Substitutions in a minibinder against a FeoA family protein

The target is a FeoA family protein from Intrasporangium calvum: MNLIGLTRRSQPDTQPPAGSDHPSAPTPGSDRSPTLARHPLGSTVVLATPRLGTAAIRRLGELGLRSGTEVVILHRTAGRGRVIATGTTRIALDRATLDAWPAEVAR

The binder starts as: GIYFLEVVPYNPYKPPPKYKGKEKPGTLLIEDEKNGIFLLNFNPGVPKEKIEELERKIREIIKNTKDIEEKLNKIMDVVVEFFEKL

Predicted structure:
Amino acid sequence: MNLIGLTRRSQPDTQPPAGSDHPSAPTPGSDRSPTLARHPLGSTVVLATPRLGTAAIRRLGELGLRSGTEVVILHRTAGRGRVIATGTTRIALDRATLDAWPAEVAR
Amino acid sequence: GIYFLEVVPYNPYKPPPKYKGKEKPGTLLIEDEKNGIFLLNFNPGVPKEKIEELERKIREIIKNTKDIEEKLNKIMDVVVEFFEKL
Repeated sequence: MNLIGLTRRSQPDTQPPAGSDHPSAPTPGSDRSPTLARHPLGSTVVLATPRLGTAAIRRLGELGLRSGTEVVILHRTAGRGRVIATGTTRIALDRATLDAWPAEVAR
Repeated sequence: GIYFLEVVPYNPYKPPPKYKGKEKPGTLLIEDEKNGIFLLNFNPGVPKEKIEELERKIREIIKNTKDIEEKLNKIMDVVVEFFEKL
């Protein structure tokens, strides 16, 4: 996170890096985004790729939760989880999954 | 856990999902004449008696709630609470 150490203030990046298959290079971007656990309730966010195994990512995609999907963070559960919504679908995610899932504010 | 709840609209020209075959393990289908079919995915290792208790709770919400968004929210809250206590 060289942006914090150098400027502290902003991400004046005039140009975000283009998305590509670069598994060996350090990848800025979605790993810096706040996780689903940290966004305010009521937020509309765009899902990045969760830090989970390939099979789990595929399974979530089959349920309609892919990188780029827009969701609303509705409310918390009693067990420190959160419910998210897309259309007429509700998905309850436990805290471990929320902590592993970066997302950006939808704008 | 991860719990998934959706509403599948009725199609008057297609049979309902239960007509197409067996219910999958870890799946609960509950018909609501107004909104279609509530489809819940859950961990399949839960005893049948517990699932029947959960189904009764969900049917009560469907009966006593008119708004689809409120149904979804209340059902999901009950589902999560139910499985977090297991």

Every structure and every effect on binding described here is computed, and none is measured in a laboratory.

True or false: would p.Phe4Lys/p.Val7Asn/p.Glu33Asp in the binder cost it some binding? True, the predicted loss is large. In the binder's first strand, Phe4 rests against target Leu63, Thr89 and Ile91, and Val7 pairs its backbone with target Thr88. Binder Glu33, in a loop, has no stable contact. The variant has no reliable placement on the target, so its contacts cannot be read.

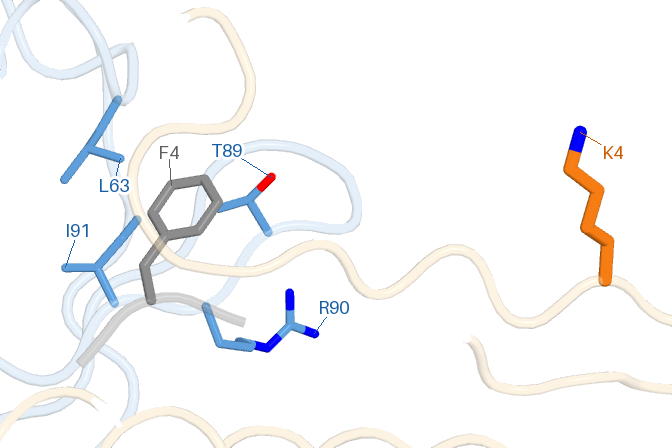
p.Phe4Lys on the earlier pose, with the old side chain gray, the new one orange, and target Leu63, Thr89, Arg90 and Ile91 blue. These views use one predicted model apiece and draw its polar contacts as dashes; the text follows the consensus of the predictions, so the two can differ.

How does p.Ile2Gln/p.Tyr3Arg alter the interaction? It is predicted to be greatly diminished. Binder Ile2 lies against target Leu93, while binder Tyr3 both touches target Ala92 and pairs with its backbone. No dependable complex emerges, perhaps because polar replacements suit these nonpolar neighbors poorly.

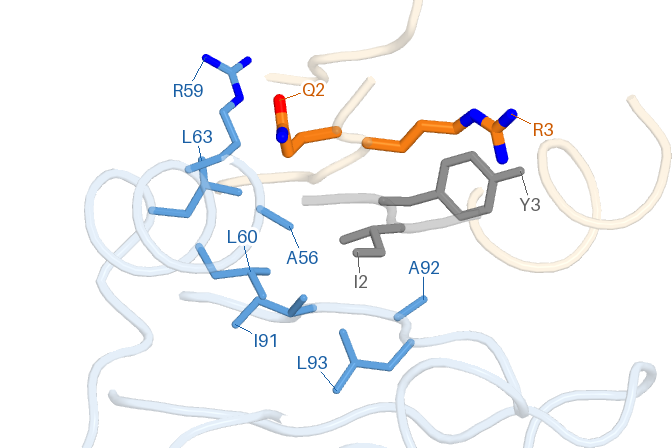
p.Ile2Gln/p.Tyr3Arg on the earlier pose, near target Ile91, Ala92 and Leu93.

Suppose we introduce p.Tyr3Phe/p.Leu72Lys: what happens? Predicted binding decreases, and the starting design stands. Binder Leu72, in the second helix, sits against target Thr88 and Arg90, and a lysine might repel that arginine. The variant's placement is uncertain, however, and binder Tyr3 also loses its hydroxyl.

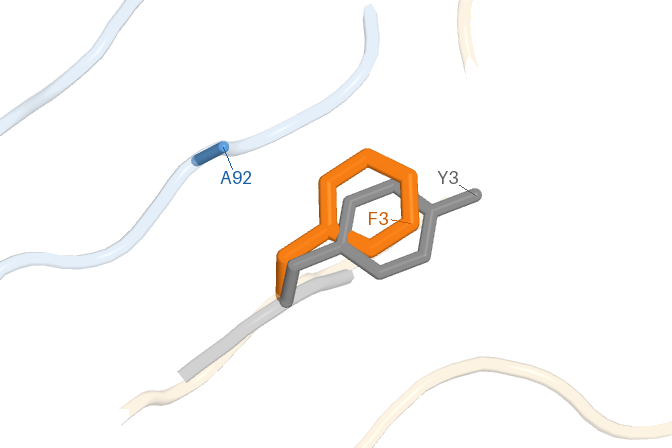
p.Tyr3Phe beside target Ala92.

What is the verdict on p.Phe4Lys/p.Val7Asn/p.Asn41Glu? Beneficial, by prediction, and this becomes the best design so far. Binder Lys4 keeps the phenylalanine's contacts, plausibly through its long hydrocarbon stem, and adds a hydrogen bond to the backbone of target Leu63. Binder Asn7 keeps the pairing with target Thr88 and gains a hydrogen bond to it from its own backbone. Binder Glu41, in the third strand, only grazes target Leu63. The first variant shares Lys4 and Asn7, so the difference lies in gaining Glu41, keeping Glu33, or both; the contacts do not say which.

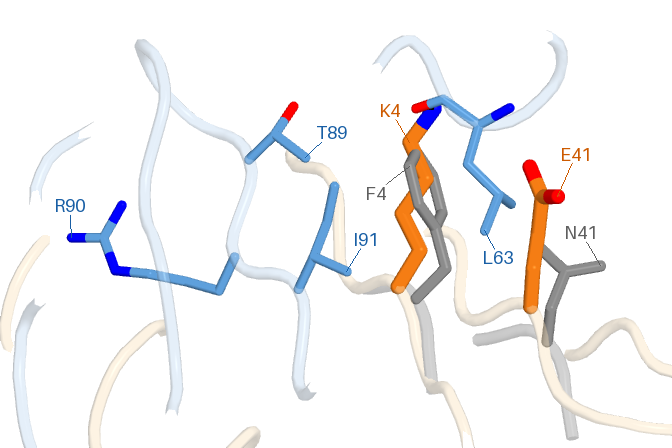
p.Phe4Lys/p.Asn41Glu with target Leu63, Thr89, Arg90 and Ile91.

Would p.Lys4Tyr/p.Val80Trp/p.Glu84Ile be a gain or a loss? A large predicted loss. On the binder's second helix, Val80 leans on target Thr77, and Glu84 hydrogen-bonds to target Thr77 and the backbone of target Gly79. Tryptophan may crowd this spot, isoleucine cannot make those side-chain bonds, and binder Lys4 is gone too. No clear binding mode remains.

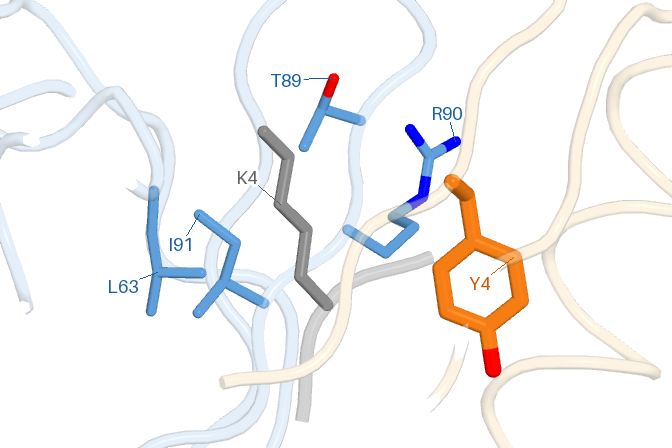
p.Lys4Tyr on the earlier pose, near target Leu63, Thr89 and Ile91.

Should we expect p.Lys14Glu/p.Asn73Asp to boost binding? Yes, a boost is predicted, and both substitutions carry forward. Where binder Asn73 hydrogen-bonds to target Arg90, the negatively charged Asp73 forms a salt bridge, plus a hydrogen bond to target His75. That probably explains the gain, since binder loop position 14 makes no lasting contact, though neither change is tested alone. Binder Asn7 loses its extra bond to target Thr88.

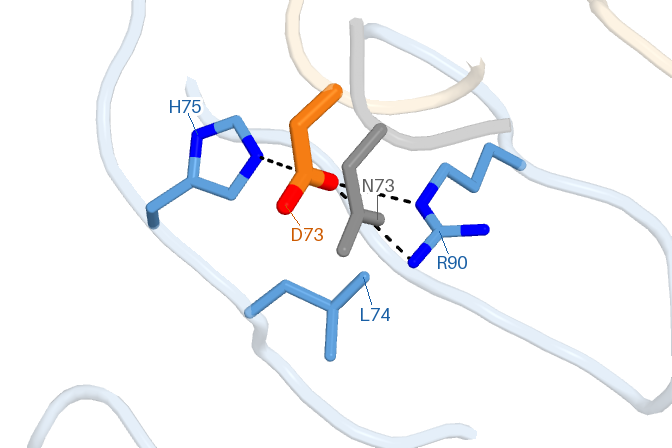
p.Asn73Asp with target Leu74, His75 and Arg90.

True or false: would p.Asn7His/p.Glu41Leu/p.Leu72Asp cost some binding? True, modelled binding falls sharply. Binder Leu72 lies along target Arg90, and aspartate, despite its complementary charge, offers less nonpolar surface. With no trustworthy placement, the changes beside target Thr88 and Leu63 are equally suspect.

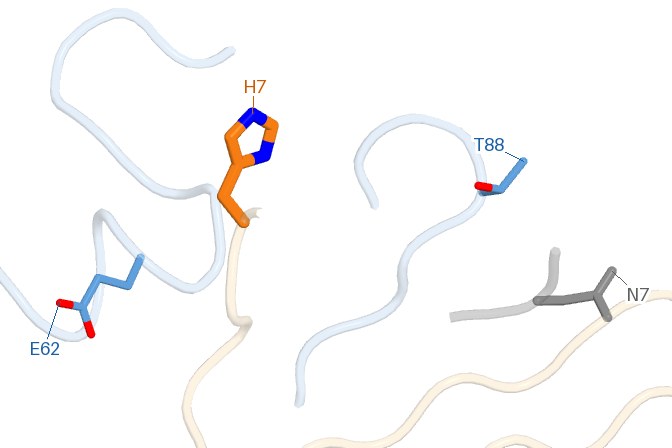
p.Asn7His on the earlier pose, near target Glu62 and Thr88.

How does p.Tyr3Asp/p.Glu69Asp/p.Glu84Asp alter the interaction? The computed interaction is much weaker, with no settled arrangement. The binder loses its ring against target Ala92, and shortening binder Glu69 may strain its salt bridge to target Arg90. Binder Glu84 by now only brushes target Ala78 and Gly79.

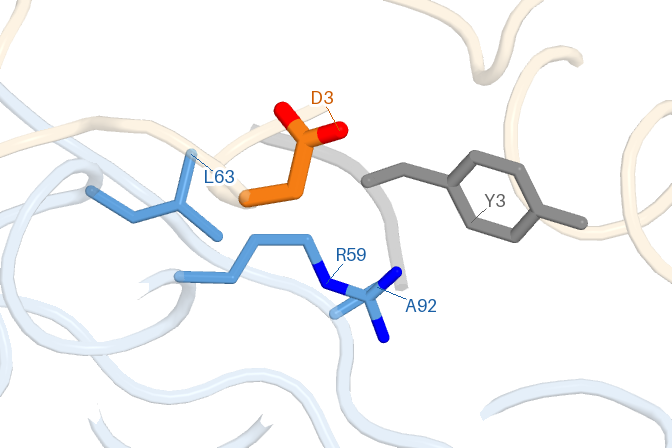
p.Tyr3Asp on the earlier pose, near target Arg59, Leu63 and Ala92.

If we introduce p.Tyr3Phe/p.Leu72Ala, what happens? Predicted binding decreases steeply. Yet binder Phe3 keeps both backbone pairing and packing with target Ala92, and binder Ala72 still touches target Arg90. The contacts do not explain the drop, although alanine presumably buries less surface than leucine.

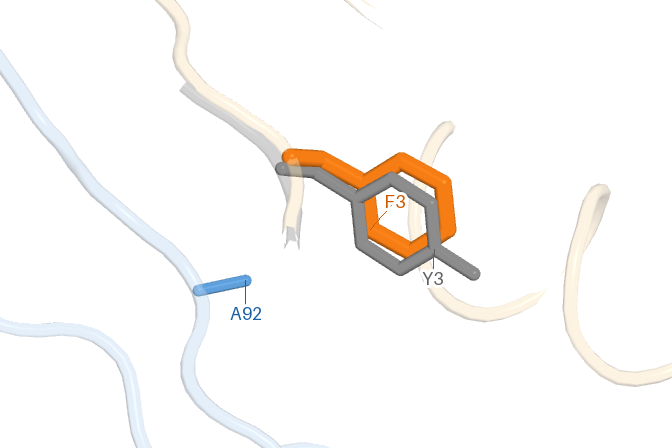
p.Tyr3Phe next to target Ala92.

And the verdict on p.Tyr3Leu/p.Leu5Asp? Strongly detrimental in the prediction. Binder Tyr3 and Leu5 pair with the backbones of target Ala92 and Arg90, and the variant finds no convincing fit. Aspartate generally favors strands poorly, so it may unsettle this pairing.

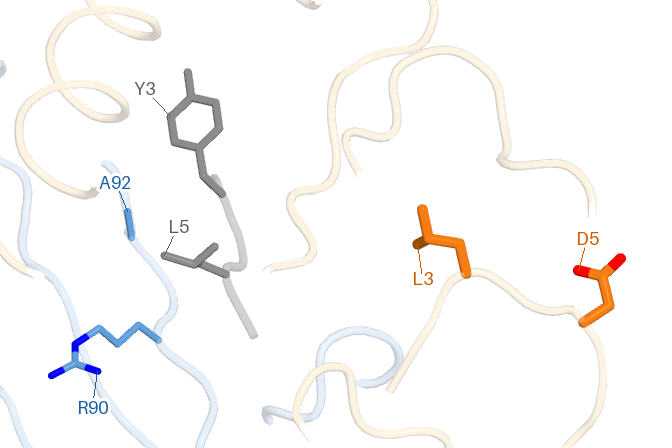
p.Tyr3Leu/p.Leu5Asp on the earlier pose, near target Arg90 and Ala92.

Would p.Val8Ile/p.Pro16Lys be a gain or a loss? Neither: predicted binding is about the same, and the pair is not kept. Binder positions 8, in the first strand, and 16, in a loop, have no consistent target contact before or after. Binder Asn7 regains its extra bond to target Thr88 without evident benefit.

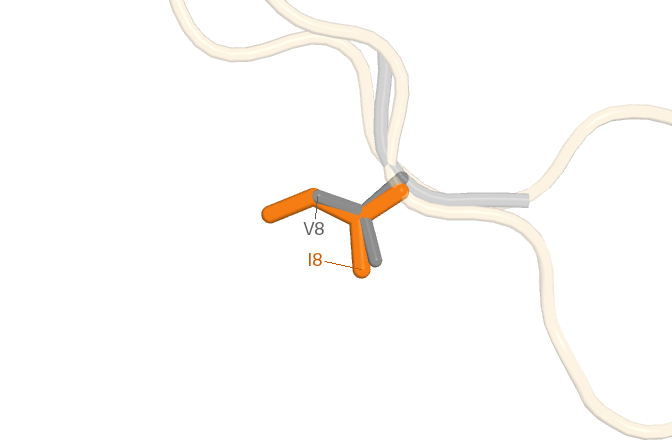
p.Val8Ile, with no target residue close enough to draw.

Should we expect a boost from p.Glu69Arg/p.Asp77Tyr/p.Val80Ile? No, expect a steep decline. Reversing the charge of binder Glu69 removes a salt-bridge partner of target Arg90. Binder Asp77, which skims target His75 and Arg76, and binder Val80, against target Thr77 and Ala78, both grow larger. Repulsion or crowding could explain why the variant cannot be placed reliably.

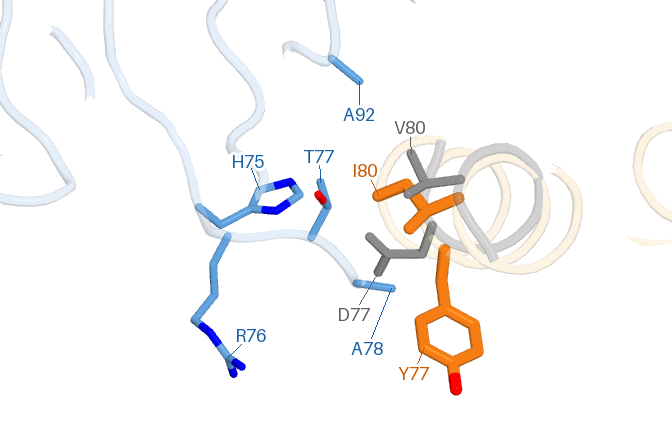
p.Asp77Tyr/p.Val80Ile on the earlier pose, near target His75, Arg76, Thr77 and Ala78.

True or false: would p.Glu41Lys/p.Met76Ile/p.Glu81Gln cost some binding? False; it gains predicted binding and becomes the best design so far. Binder Met76 contacts target Arg90, Ile91 and Ala92, whereas the branched Ile76 trades target Ile91 for Val83. Binder Leu72 again reaches target Thr88, and binder Asn7 recovers its extra bond there, suggesting a snugger fit. Binder positions 41 and 81 still only graze target Leu63 and Ala78, respectively, but may share the credit.

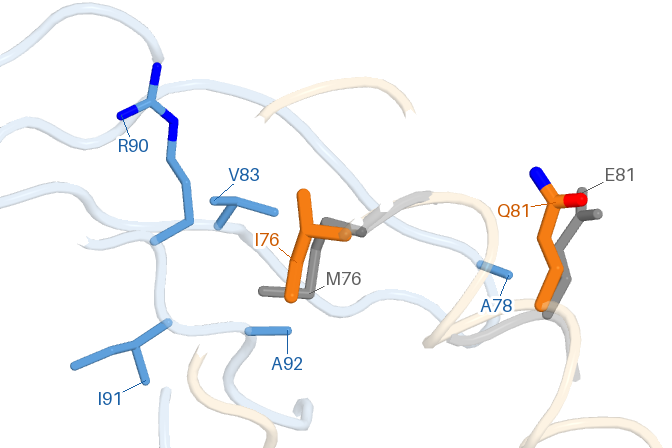
p.Met76Ile/p.Glu81Gln with target Ala78, Val83, Arg90, Ile91 and Ala92.

How does p.Asp77Tyr/p.Glu84Met alter the interaction? It is predicted to be severely diminished, leaving no well-defined complex. Binder Asp77 lightly touches target His75, Arg76, Thr77 and Val83, and binder Glu84 skims target Ala78 and Gly79. Such faint contacts hardly explain the result, though losing negative charge may matter.

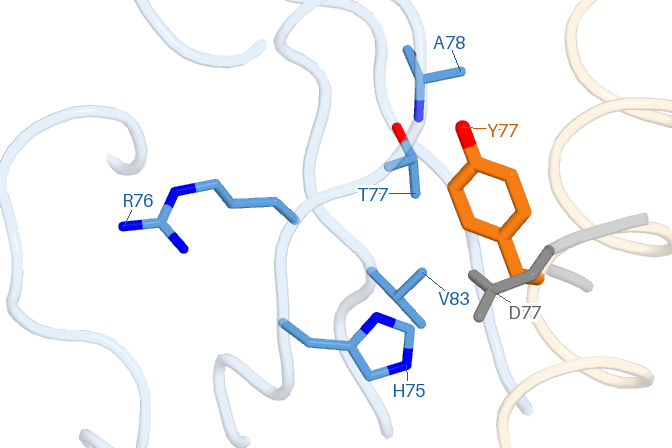
p.Asp77Tyr on the earlier pose, near target His75, Arg76, Thr77 and Val83.

Suppose we introduce p.Tyr3Ile/p.Leu5Asp: what happens? Modelled binding drops heavily, and the pairing with target Ala92 and Arg90 can no longer be located with confidence. Isoleucine suits strands, but apparently cannot make up for the missing ring, the aspartate, or both.

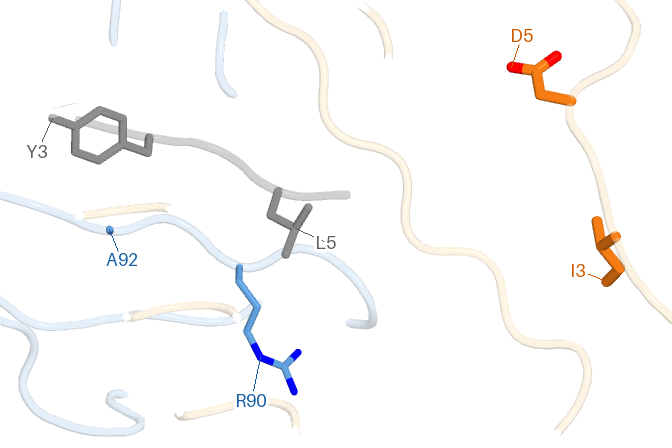
p.Tyr3Ile/p.Leu5Asp on the earlier pose, near target Arg90 and Ala92.

What is the verdict on p.Lys4Gln/p.Leu72Val/p.Asp77Met? Highly detrimental, as computed. Glutamine may not reproduce the fit of binder Lys4 at target Leu63, valine has less reach toward target Thr88 and Arg90, and methionine removes an acid near target Arg76. The placement is too doubtful to separate these possibilities.

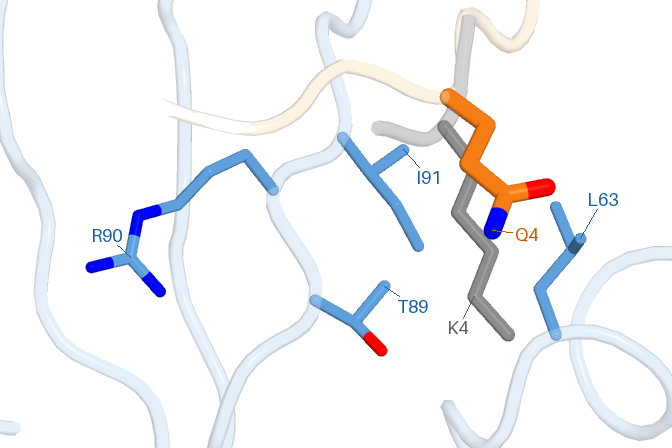
p.Lys4Gln with target Leu63, Thr89, Arg90 and Ile91.

Would p.Tyr3Lys/p.Lys4Phe/p.Val80Leu be a gain or a loss? A large predicted loss, with no credible docking. Phenylalanine already fits binder position 4 in the starting design, though without lysine's hydrogen bond. Removing the ring beside target Ala92, or adding bulk against target Thr77 and Ala78, may therefore matter more.

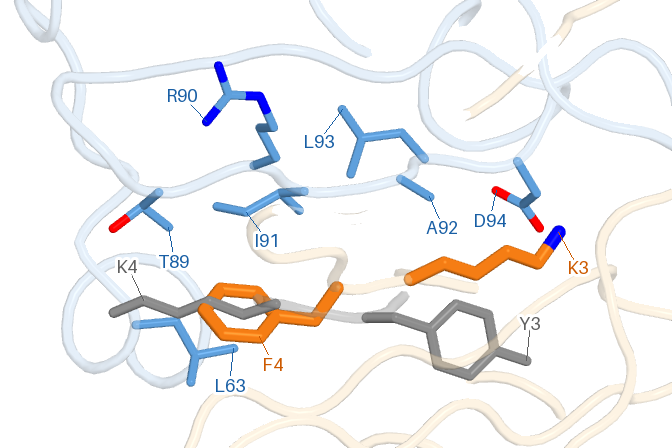
p.Tyr3Lys/p.Lys4Phe with target Leu63, Thr89, Ile91 and Ala92.

The best design overall carries p.Phe4Lys/p.Val7Asn/p.Lys14Glu/p.Asn41Lys/p.Asn73Asp/p.Met76Ile/p.Glu81Gln. It has a confidently modelled interface and is predicted to bind far better than the start. Its sequence is: GIYKLENVPYNPYEPPPKYKGKEKPGTLLIEDEKNGIFLLKFNPGVPKEKIEELERKIREIIKNTKDIEEKLDKIIDVVVQFFEKL

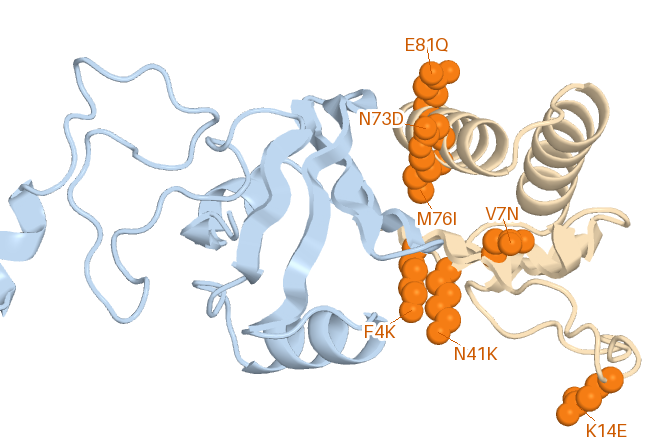
The final complex, with the target pale blue, the binder pale orange, and side chains that differ from the start as orange spheres.

What, then, does this target want? The predictions favor a binder whose positions 1, 3, 5 and 7 pair backbone to backbone with target Asp94, Ala92, Arg90 and Thr88. Along that stretch they favor nonpolar Ile2 against target Leu93, aromatic Tyr3 against target Ala92, leucine at position 5, and a long Lys4 that both packs and hydrogen-bonds at target Leu63. On the binder's helix, they favor surrounding target Arg90 with acidic Glu69 and Asp73 and nonpolar Leu72 and Ile76, with a compact Val80 against target Thr77 and Ala78.

The predictions argue against replacing binder Tyr3 or Leu72, putting aspartate at position 5, enlarging Val80, or altering the binder's acids at 69, 77 and 84. Because every variant combines substitutions, each of these preferences remains an inference.